The target is a bacterial gamma-glutamylcyclotransferase AIG2-like domain-containing protein: MIAAVEEVADQSLFSYGTLQDPSVQIATFGRLLTGQRDALAGWRIATVQIRDPDVLATSGMAEHLALVPDAEAPAVHGAVFLLTRAELAAADVYESEHYRREWIRLVSGRHAWVYVKA

The starting design is a 70-residue minibinder: MTKEERIERRFQELLAEIEREGMTLAEAFAAMAHLVVEMEFTPAEKRRYKRLFKRELRKRGYNVPDFPIH

Folding the sequences together gives this model.
Amino acid sequence: MIAAVEEVADQSLFSYGTLQDPSVQIATFGRLLTGQRDALAGWRIATVQIRDPDVLATSGMAEHLALVPDAEAPAVHGAVFLLTRAELAAADVYESEHYRREWIRLVSGRHAWVYVKA
Amino acid sequence: MTKEERIERRFQELLAEIEREGMTLAEAFAAMAHLVVEMEFTPAEKRRYKRLFKRELRKRGYNVPDFPIH
């Protein structure tokens, strides 16, 4: 097995959802993450139907939250977490193919990765 | 050996390693991410193996959340 150890947590990832919960951080990454509040403009949280064969819902369809573009929406509040490169790669494996990462300037002026609807 | 057969072999080796070494969930997912890059997974391969990986980890007692992490 290739065990690449990332030394520096310099990858910024914005979360408006469950990653903000310390129990999710521990379950996903095995550690508490360093986070700082921020906000995302130009996007809105929407409920989308996503085919997910592992969901108990009828026909394998499930409702999930996703960011969709909306220049007039109020800012989406969340937090920016610092991940290593390896941890960010792990997050990409974790996240459904129905989301993509985009590098976005946040309300604070910082840039961060943000999972948006693909 | 075809690429698909090589991927399947490497995937099974990874699952065995995860179990043998008692990897944390984060370590397991990072190792899977390396495999995806190393073997140059196509989008279809990524979809199949990401789903399979989560399922196989759950079978092995990992508490893999069933919701998006964003």
């Amino acid at each position: 097995m290739i065990a690449a150890v990332e030394e520096v947590a310099d990858q910024s990832l914005f979360s408006y959802g469950t990653l903000q919960d310390p129990s999710v951080q521990i379950a996903t990454f095995g550690r508490l993450l360093t986070g700082q509040r921020d906000a995302l403009a130009g996007w809105r949280i929407a409920t989308v139907q996503i085919r997910d064969p592992d969901v108990l819902a009828t026909s394998g369809m499930a409702e999930h939250l996703a960011l969709v573009p909306d220049a007039e929406a109020p800012a989406v509040h969340g937090a920016v977490f610092l991940l290593t490169r390896a941890e960010l790669a792990a997050a990409d494996v974790y996240e459904s193919e129905h989301y993509r990462r985009e590098w976005i300037r946040l309300v604070s002026g910082r840039h961060a990765w943000v999972y948006v609807k693909a | 050996m075809t690429k698909e057969e090589r991927i399947e072999r490497r995937f099974q080796e990874l699952l065995a390693e995860i179990e043998r070494e008692g990897m944390t969930l984060a370590e397991a997912f990072a190792a899977m991410a390396h495999l995806v890059v190393e073997m140059e997974f196509t989008p279809a391969e990524k979809r199949r193996y990401k789903r399979l990986f989560k399922r196989e980890l759950r079978k092995r007692g990992y508490n893999v959340p069933d919701f998006p992490i964003h």

The site has two parts. The binder's second and third helices lie against a largely nonpolar helical face of the target, which includes Phe29, Ala89, Ala90, Val93 and Tyr94. The binder's C-terminal tail reaches a more polar region, where its last residue, His70, hydrogen bonds with target Ser15, Tyr16, Gly17, Leu65 and Glu95.

All structures and outcomes here are computed predictions, untested by experiment. Each mutant is made from the best design so far, the incumbent, and compared with it.

## Mutant 1: Leu25Tyr

Binder Leu25, in helix 2, only grazes target Ala27, Thr28 and Tyr94. What happens with a larger, aromatic tyrosine here?

Result: The mutant comes out behind in the prediction and is dropped. It has no reliably modelled position on the target, so crowding by the rigid ring is only a guess.

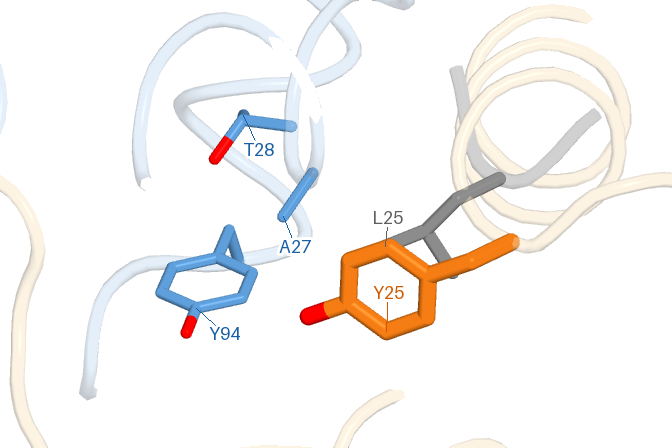
Leu25Tyr is shown with the old side chain in gray, the new one in orange, and target Ala27, Thr28 and Tyr94 in blue. The close-ups each come from a single predicted structure, whose polar contacts are dashed; only those that persist from model to model count as bonds in the text.

## Mutant 2: Phe29Leu/Lys54Ser

Binder Phe29, in helix 2, rests against target Ala90 and Tyr94. Binder Lys54, in helix 3, touches that same tyrosine and hydrogen bonds to its backbone. How do two smaller side chains fare?

Result: The prediction puts the pair behind the incumbent. No trustworthy complex emerges. Both edits plausibly loosen the hold around target Tyr94, but their effects cannot be separated.

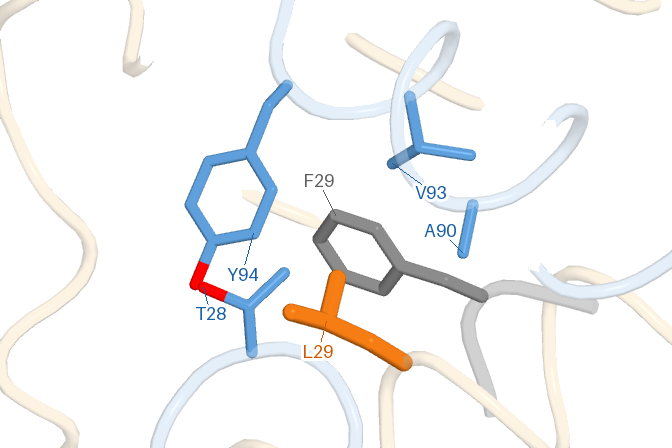
Phe29Leu is shown with target Thr28, Ala90, Val93 and Tyr94.

## Mutant 3: Phe67Met

In the binder's tail, Phe67 lies against target Thr18 and Val24. Does exchanging its ring for flexible methionine matter?

Result: The two designs come out about level, and the incumbent stays. Met67 gives up those contacts, while its backbone hydrogen bonds to target Tyr94. The ring appears dispensable.

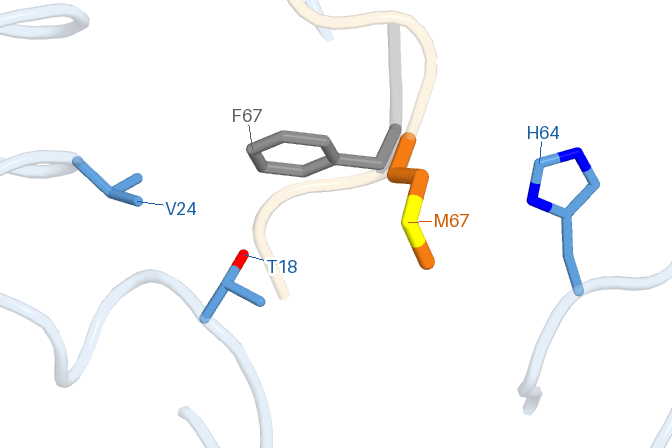
Phe67Met appears beside target Thr18, Val24 and His64.

## Mutant 4: Lys46Tyr

Binder Lys46, in helix 3, brushes target Glu97. What does an uncharged aromatic side chain do in its place?

Result: This mutant falls behind in the prediction, so lysine remains. Its placement is too uncertain to read contacts from. The ring may fit poorly, or the positive charge may be missed near the acidic residue.

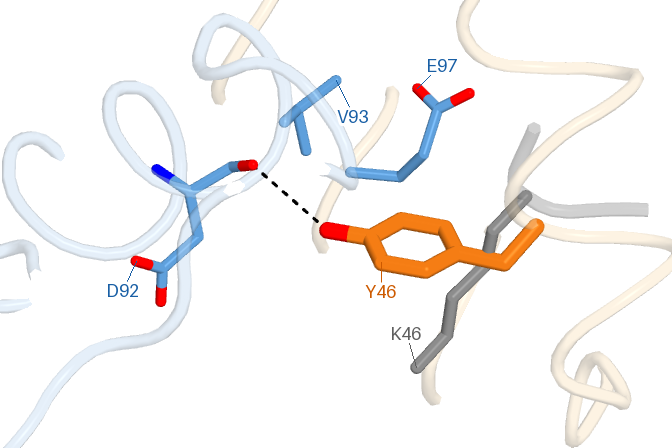
Lys46Tyr is drawn with target Asp92, Val93 and Glu97.

## Mutant 5: Met32Lys/Pro68Arg

Binder Met32, in helix 2, covers target Val93. In the tail, Pro68 sits against target His64 and Tyr99, and its backbone hydrogen bonds to target Thr18. How does the site respond to a positive charge at both positions?

Result: The pair comes out behind in the prediction and is set aside, with no dependable binding arrangement. Lysine may be costly to bury against valine, and losing proline may loosen the tail. Either edit could be responsible.

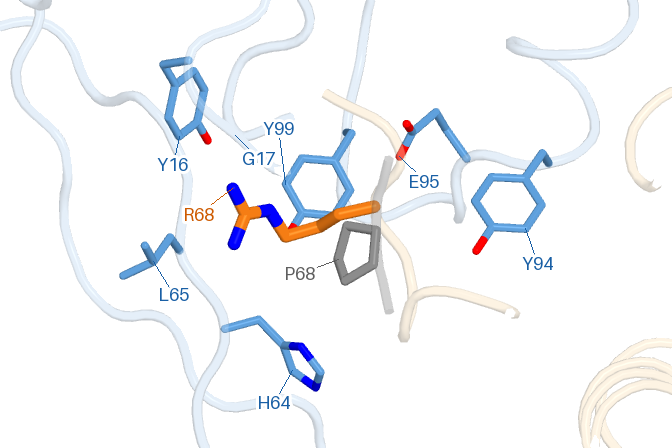
Pro68Arg is shown among target residues including His64, Tyr94, Glu95 and Tyr99.

## Mutant 6: Phe67Ile

The incumbent still has Phe67 against target Thr18 and Val24. What about branched, nonpolar isoleucine at this tail position?

Result: The prediction is roughly a tie, and phenylalanine stays. Ile67 only skims target Thr18 and Tyr94. Together with the methionine variant, this suggests that the interface depends little on this side chain.

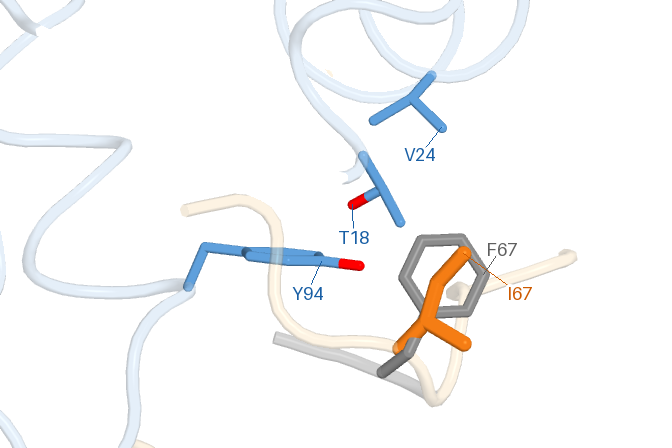
Phe67Ile appears with target Thr18, Val24 and Tyr94.

## Mutant 7: His34Trp

Binder His34, in helix 2, has no lasting contact with the target. Does the much broader ring of tryptophan change anything?

Result: The mutant comes out about even and is not kept. Trp34 finds no steady partner either, so its extra surface probably goes unused.

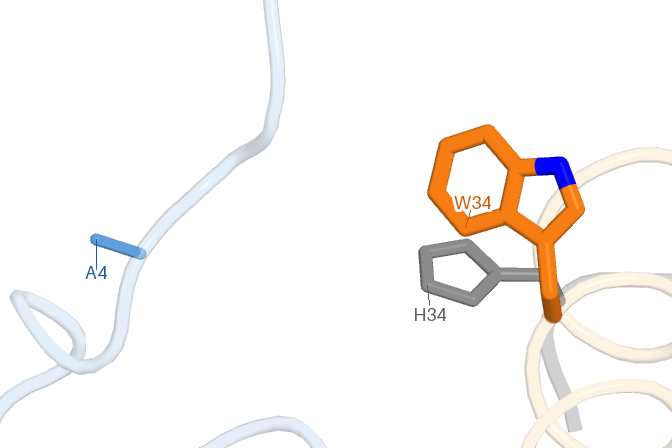
His34Trp is drawn with target Ala4.

## Mutant 8: Ala33Gly

Binder Ala33, in helix 2, sits against target Ala89. Glycine removes its methyl group and usually makes a helix less stable. Which way does this one go?

Result: The mutant comes out far ahead in the prediction and becomes the incumbent. Gly33 itself makes only light contact with target Ala86, Ala89 and Ala90, but its neighbours now engage: binder His34 meets target Ala86, binder Val36 meets target Ala89, and binder Val37 meets target Arg85. In the tail, Phe67 loses its packing against target Thr18, and His70 its packing against target Glu95.

The methyl group probably acts as a spacer. Alanines give the target helix a smooth face, and glycine opposite them would let the two helices draw closer. An edit can thus matter through what it allows other residues to reach.

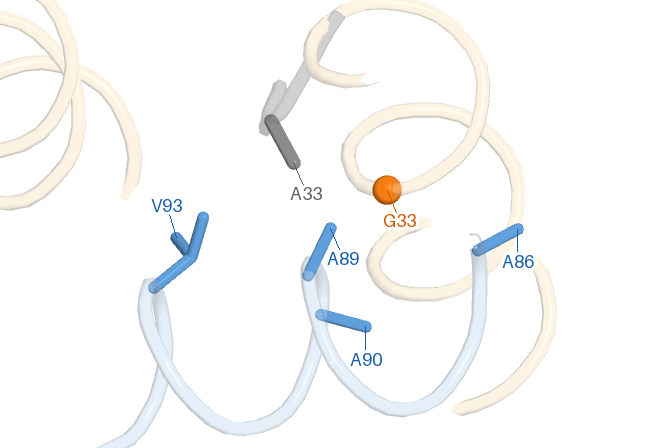
Ala33Gly is shown with target Ala86, Ala89, Ala90 and Val93.

## Mutant 9: Phe29Lys/His34Ser

With Gly33 in place, binder Phe29 lies against target Val93 and Tyr94, and binder His34 against target Ala86. What follows if helix 2 presents lysine and serine instead?

Result: The prediction leaves this mutant far behind, and the incumbent holds. No convincing complex is modelled. Putting a charge in place of a ring on a nonpolar patch is a likely cause. Both mutants that remove binder Phe29 lose ground, though each carries a second edit.

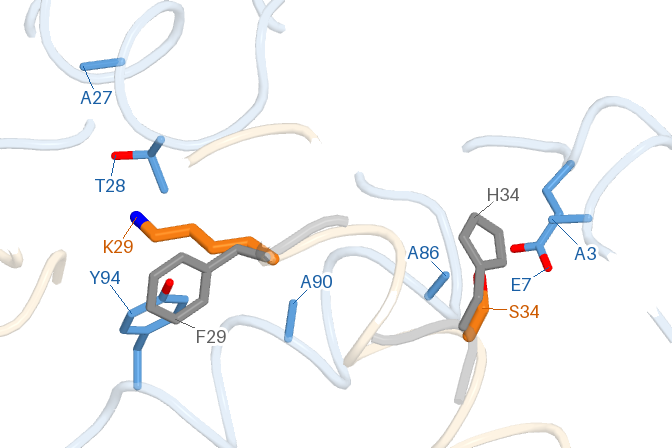
Phe29Lys/His34Ser is drawn with target residues including Thr28, Ala86, Ala90 and Tyr94.

## Mutant 10: Ala26Arg

Binder Ala26, early in helix 2, lightly touches the target stretch from Ile26 to Gly30. How does a long, charged arginine fare there?

Result: Arginine comes out far ahead in the prediction and is carried forward with Gly33. It presses against target Thr28, Phe29 and Gly30. Elsewhere, binder Lys50 gains contact with target Glu97, and binder Lys54 hydrogen bonds to the backbone of target Val93. Binder Ile69 leaves target Thr28 and Phe29, and binder His70 loses its backbone-to-backbone bond with target Tyr16.

Arg26 forms no salt bridge, so the benefit probably comes from its side chain covering surface that alanine can hardly reach.

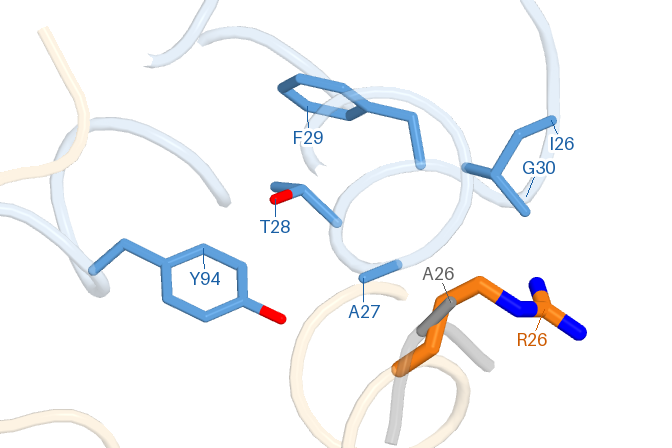
Ala26Arg appears with target Ile26 through Gly30 and Tyr94.

## Mutant 11: Lys46Leu/Arg51Asn

In helix 3, binder Lys46 now forms a salt bridge with target Asp92 but also lies near the like charge of target Arg101. Binder Arg51 forms a salt bridge with target Glu97. What comes of making both binder residues neutral?

Result: The pair moves ahead in the prediction, and both edits join the incumbent. Leu46 rests against target Asp92, and Asn51 hydrogen bonds to target Glu97. Binder His70 gains backbone hydrogen bonds with target Tyr16 and Glu95, while binder Val37 and Lys50 lose contact with target Glu6 and Glu97, respectively.

Leucine may relieve repulsion from target Arg101 while fitting more easily than the tyrosine tried in an earlier background. Asparagine, meanwhile, preserves a polar link. Neither edit can be credited alone.

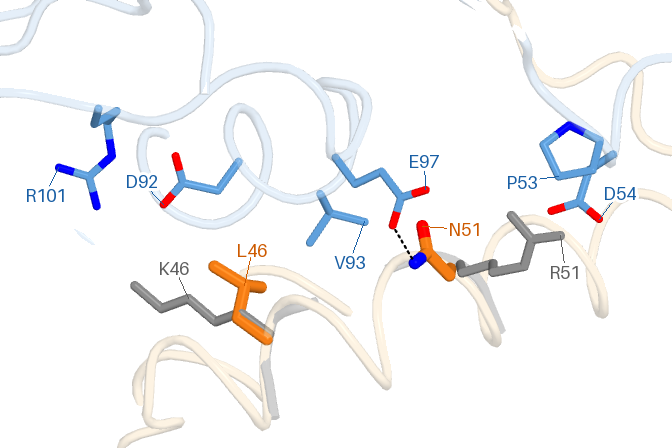
Lys46Leu/Arg51Asn is shown with target residues including Asp92, Glu97 and Arg101.

## Mutant 12: Pro68Ser

Pro68, in the binder's tail, leans on target His64 and Tyr99. What if small, polar serine replaces its rigid ring?

Result: The prediction hardly moves, and proline stays. Ser68 trades those contacts for a backbone hydrogen bond to target Thr18, while binder His70 loses its packing and its backbone bond with target Glu95. Proline seems not to be essential, so its loss alone is unlikely to explain Met32Lys/Pro68Arg.

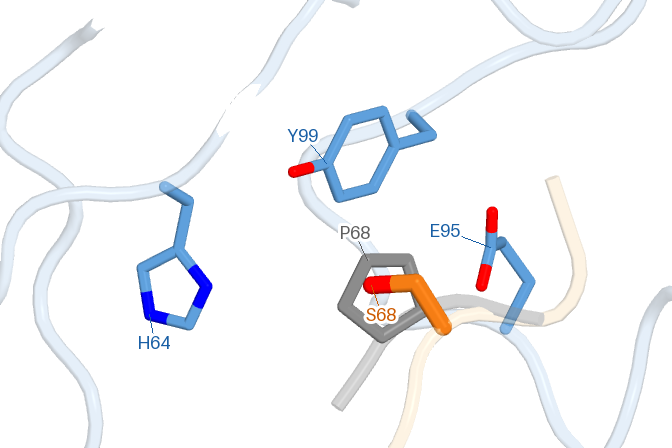
Pro68Ser is drawn beside target His64, Glu95 and Tyr99.

## Mutant 13: Arg26Met

Binder Arg26 lies along target Thr28, Phe29 and Gly30. Methionine is also long but has no charge. Does the difference count?

Result: The two finish about level in the prediction, so arginine is retained. Met26 covers the same target residues, which supports packing over charge as this position's role. In the tail, Ile69 gains contact with target Tyr115 but loses its backbone bond with target Leu19, and His70 loses its backbone bond to target Glu95.

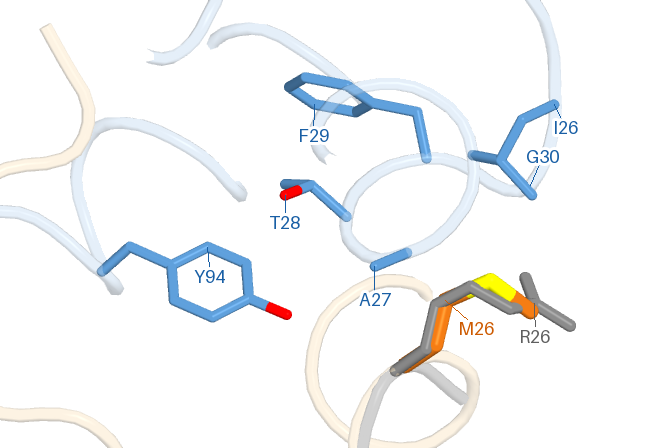
Arg26Met is shown with target residues including Thr28, Phe29 and Gly30.

## Mutant 14: Gly33Phe

Binder Gly33 is in glancing contact with target Ala86, Ala89 and Ala90. How does a large hydrophobic ring do opposite this nonpolar patch?

Result: Phenylalanine lands far behind in the prediction, and glycine remains. The binder can no longer be placed with confidence. The ring probably holds the helices apart, consistent with even alanine trailing glycine here. Matching a surface's polarity is of little use without room for the side chain.

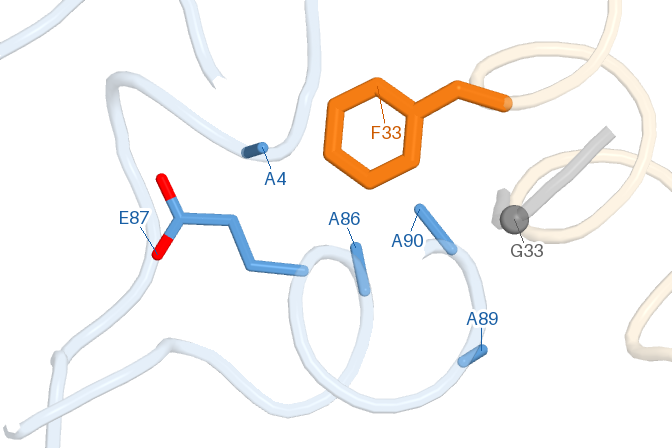
Gly33Phe appears with target residues including Ala86, Ala89 and Ala90.

## Mutant 15: Arg26Thr/Lys50Ala

Binder Arg26 covers target Thr28 through Gly30. Binder Lys50, in helix 3, touches target Val93 and hydrogen bonds to the backbones of target Asp92 and Glu95. What is the effect of shortening both?

Result: The mutant comes out roughly even with the incumbent, which stays. Thr26 touches target Phe29 and hydrogen bonds to the backbone of target Ala27. Ala50 loses lysine's hydrogen bonds but still meets target Val93. Binder Arg47 gains contact with target Glu97, while binder Phe53 and Ile69 lose their packing against target Val93 and Glu95, respectively.

Threonine may make up for its shorter reach with its hydrogen bond. The lysine's bonds look replaceable, although the two edits could be offsetting each other.

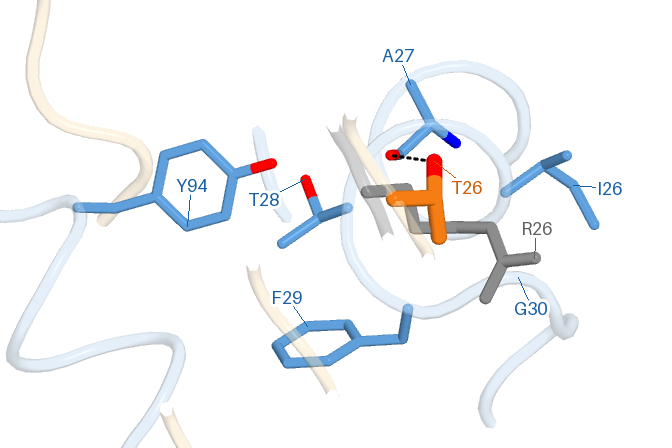
Arg26Thr is drawn with target residues including Ala27, Thr28 and Phe29.

## Mutant 16: Arg55Ser/Asp66Asn

Binder Arg55, in helix 3, forms a salt bridge with Asp54 in a target loop, and Asp66 in the binder's tail touches target Val55. What happens when both binder charges go?

Result: Neither design pulls ahead in the prediction, and the edits are not kept. Ser55 has no stable target contact, while Asn66 lies against target Asp52 and Asp54. Binder Arg47 picks up target Glu97, and binder Lys50 bonds to the backbone of target Ser96. The salt bridge may be worth little, or the new contacts may compensate.

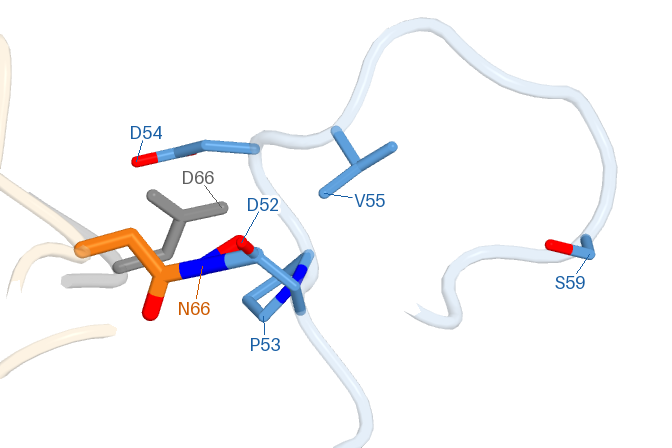
Asp66Asn is shown with target residues including Asp52, Asp54 and Val55.

## Mutant 17: Asp66Leu

The binder's acidic Asp66 sits against nonpolar target Val55. How does hydrophobic leucine compare?

Result: It comes out about level in the prediction, leaving the incumbent in place. Leu66 contacts target Ser96 instead of the valine. This part of the tail seems able to settle in several ways.

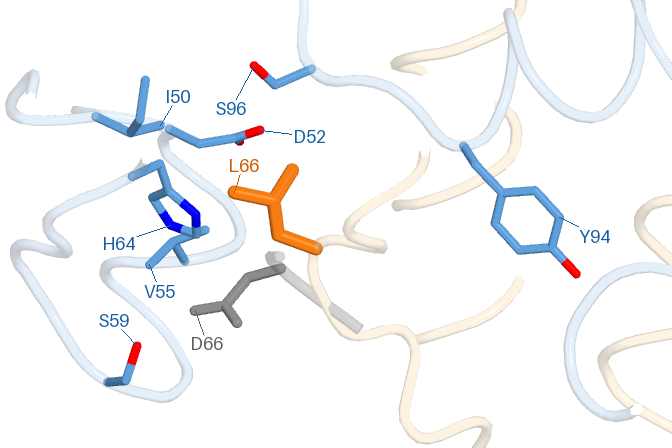
Asp66Leu appears with target residues including Val55, His64 and Ser96.

## What this target wants from a binder

The best design overall carries Ala26Arg/Ala33Gly/Lys46Leu/Arg51Asn. It comes out far ahead of the start in the prediction, with a confidently modelled interface.

Its sequence is: MTKEERIERRFQELLAEIEREGMTLREAFAAMGHLVVEMEFTPAELRRYKNLFKRELRKRGYNVPDFPIH

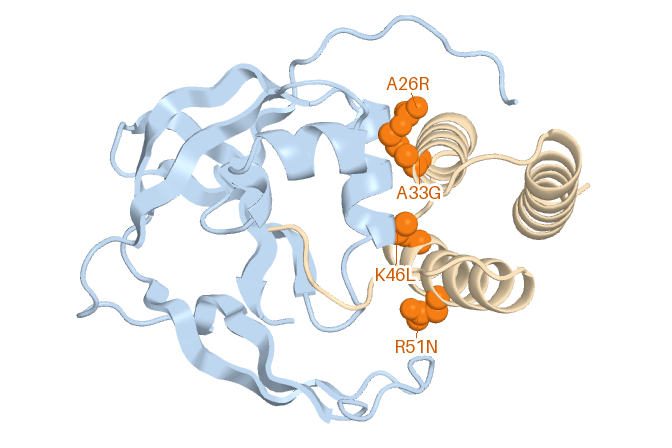
The whole final complex is shown with the target in pale blue, the binder in pale orange, and the side chains that differ from the start as orange spheres.

Above all, the predictions favor a close fit of binder helix 2. Glycine at position 33 appears to let binder His34, Val36 and Val37 reach the target's alanine-rich helix. Position 26 does best with more than alanine to engage the surface around target Phe29: arginine and methionine serve similarly, as does threonine alongside Lys50Ala. Binder Phe29 and Met32 cover the patch at target Val93 and Tyr94 and seem best kept large and nonpolar, though neither is edited alone.

On helix 3, the predictions favor neutral Leu46 and Asn51 together, facing target Asp92 and Glu97. Binder Lys50 and Lys54 hydrogen bond to the target backbone, although Lys50 appears replaceable. In the tail, Ile69 and His70 supply a network of modelled hydrogen bonds whose importance no edit tests directly, while positions 66 to 68 each tolerate some substitution.

The changes that the predictions disfavor are bulk at binder position 33, tyrosine at 25 or 46 in the starting design, and the paired edits that remove binder Phe29 or put positive charges at 32 and 68.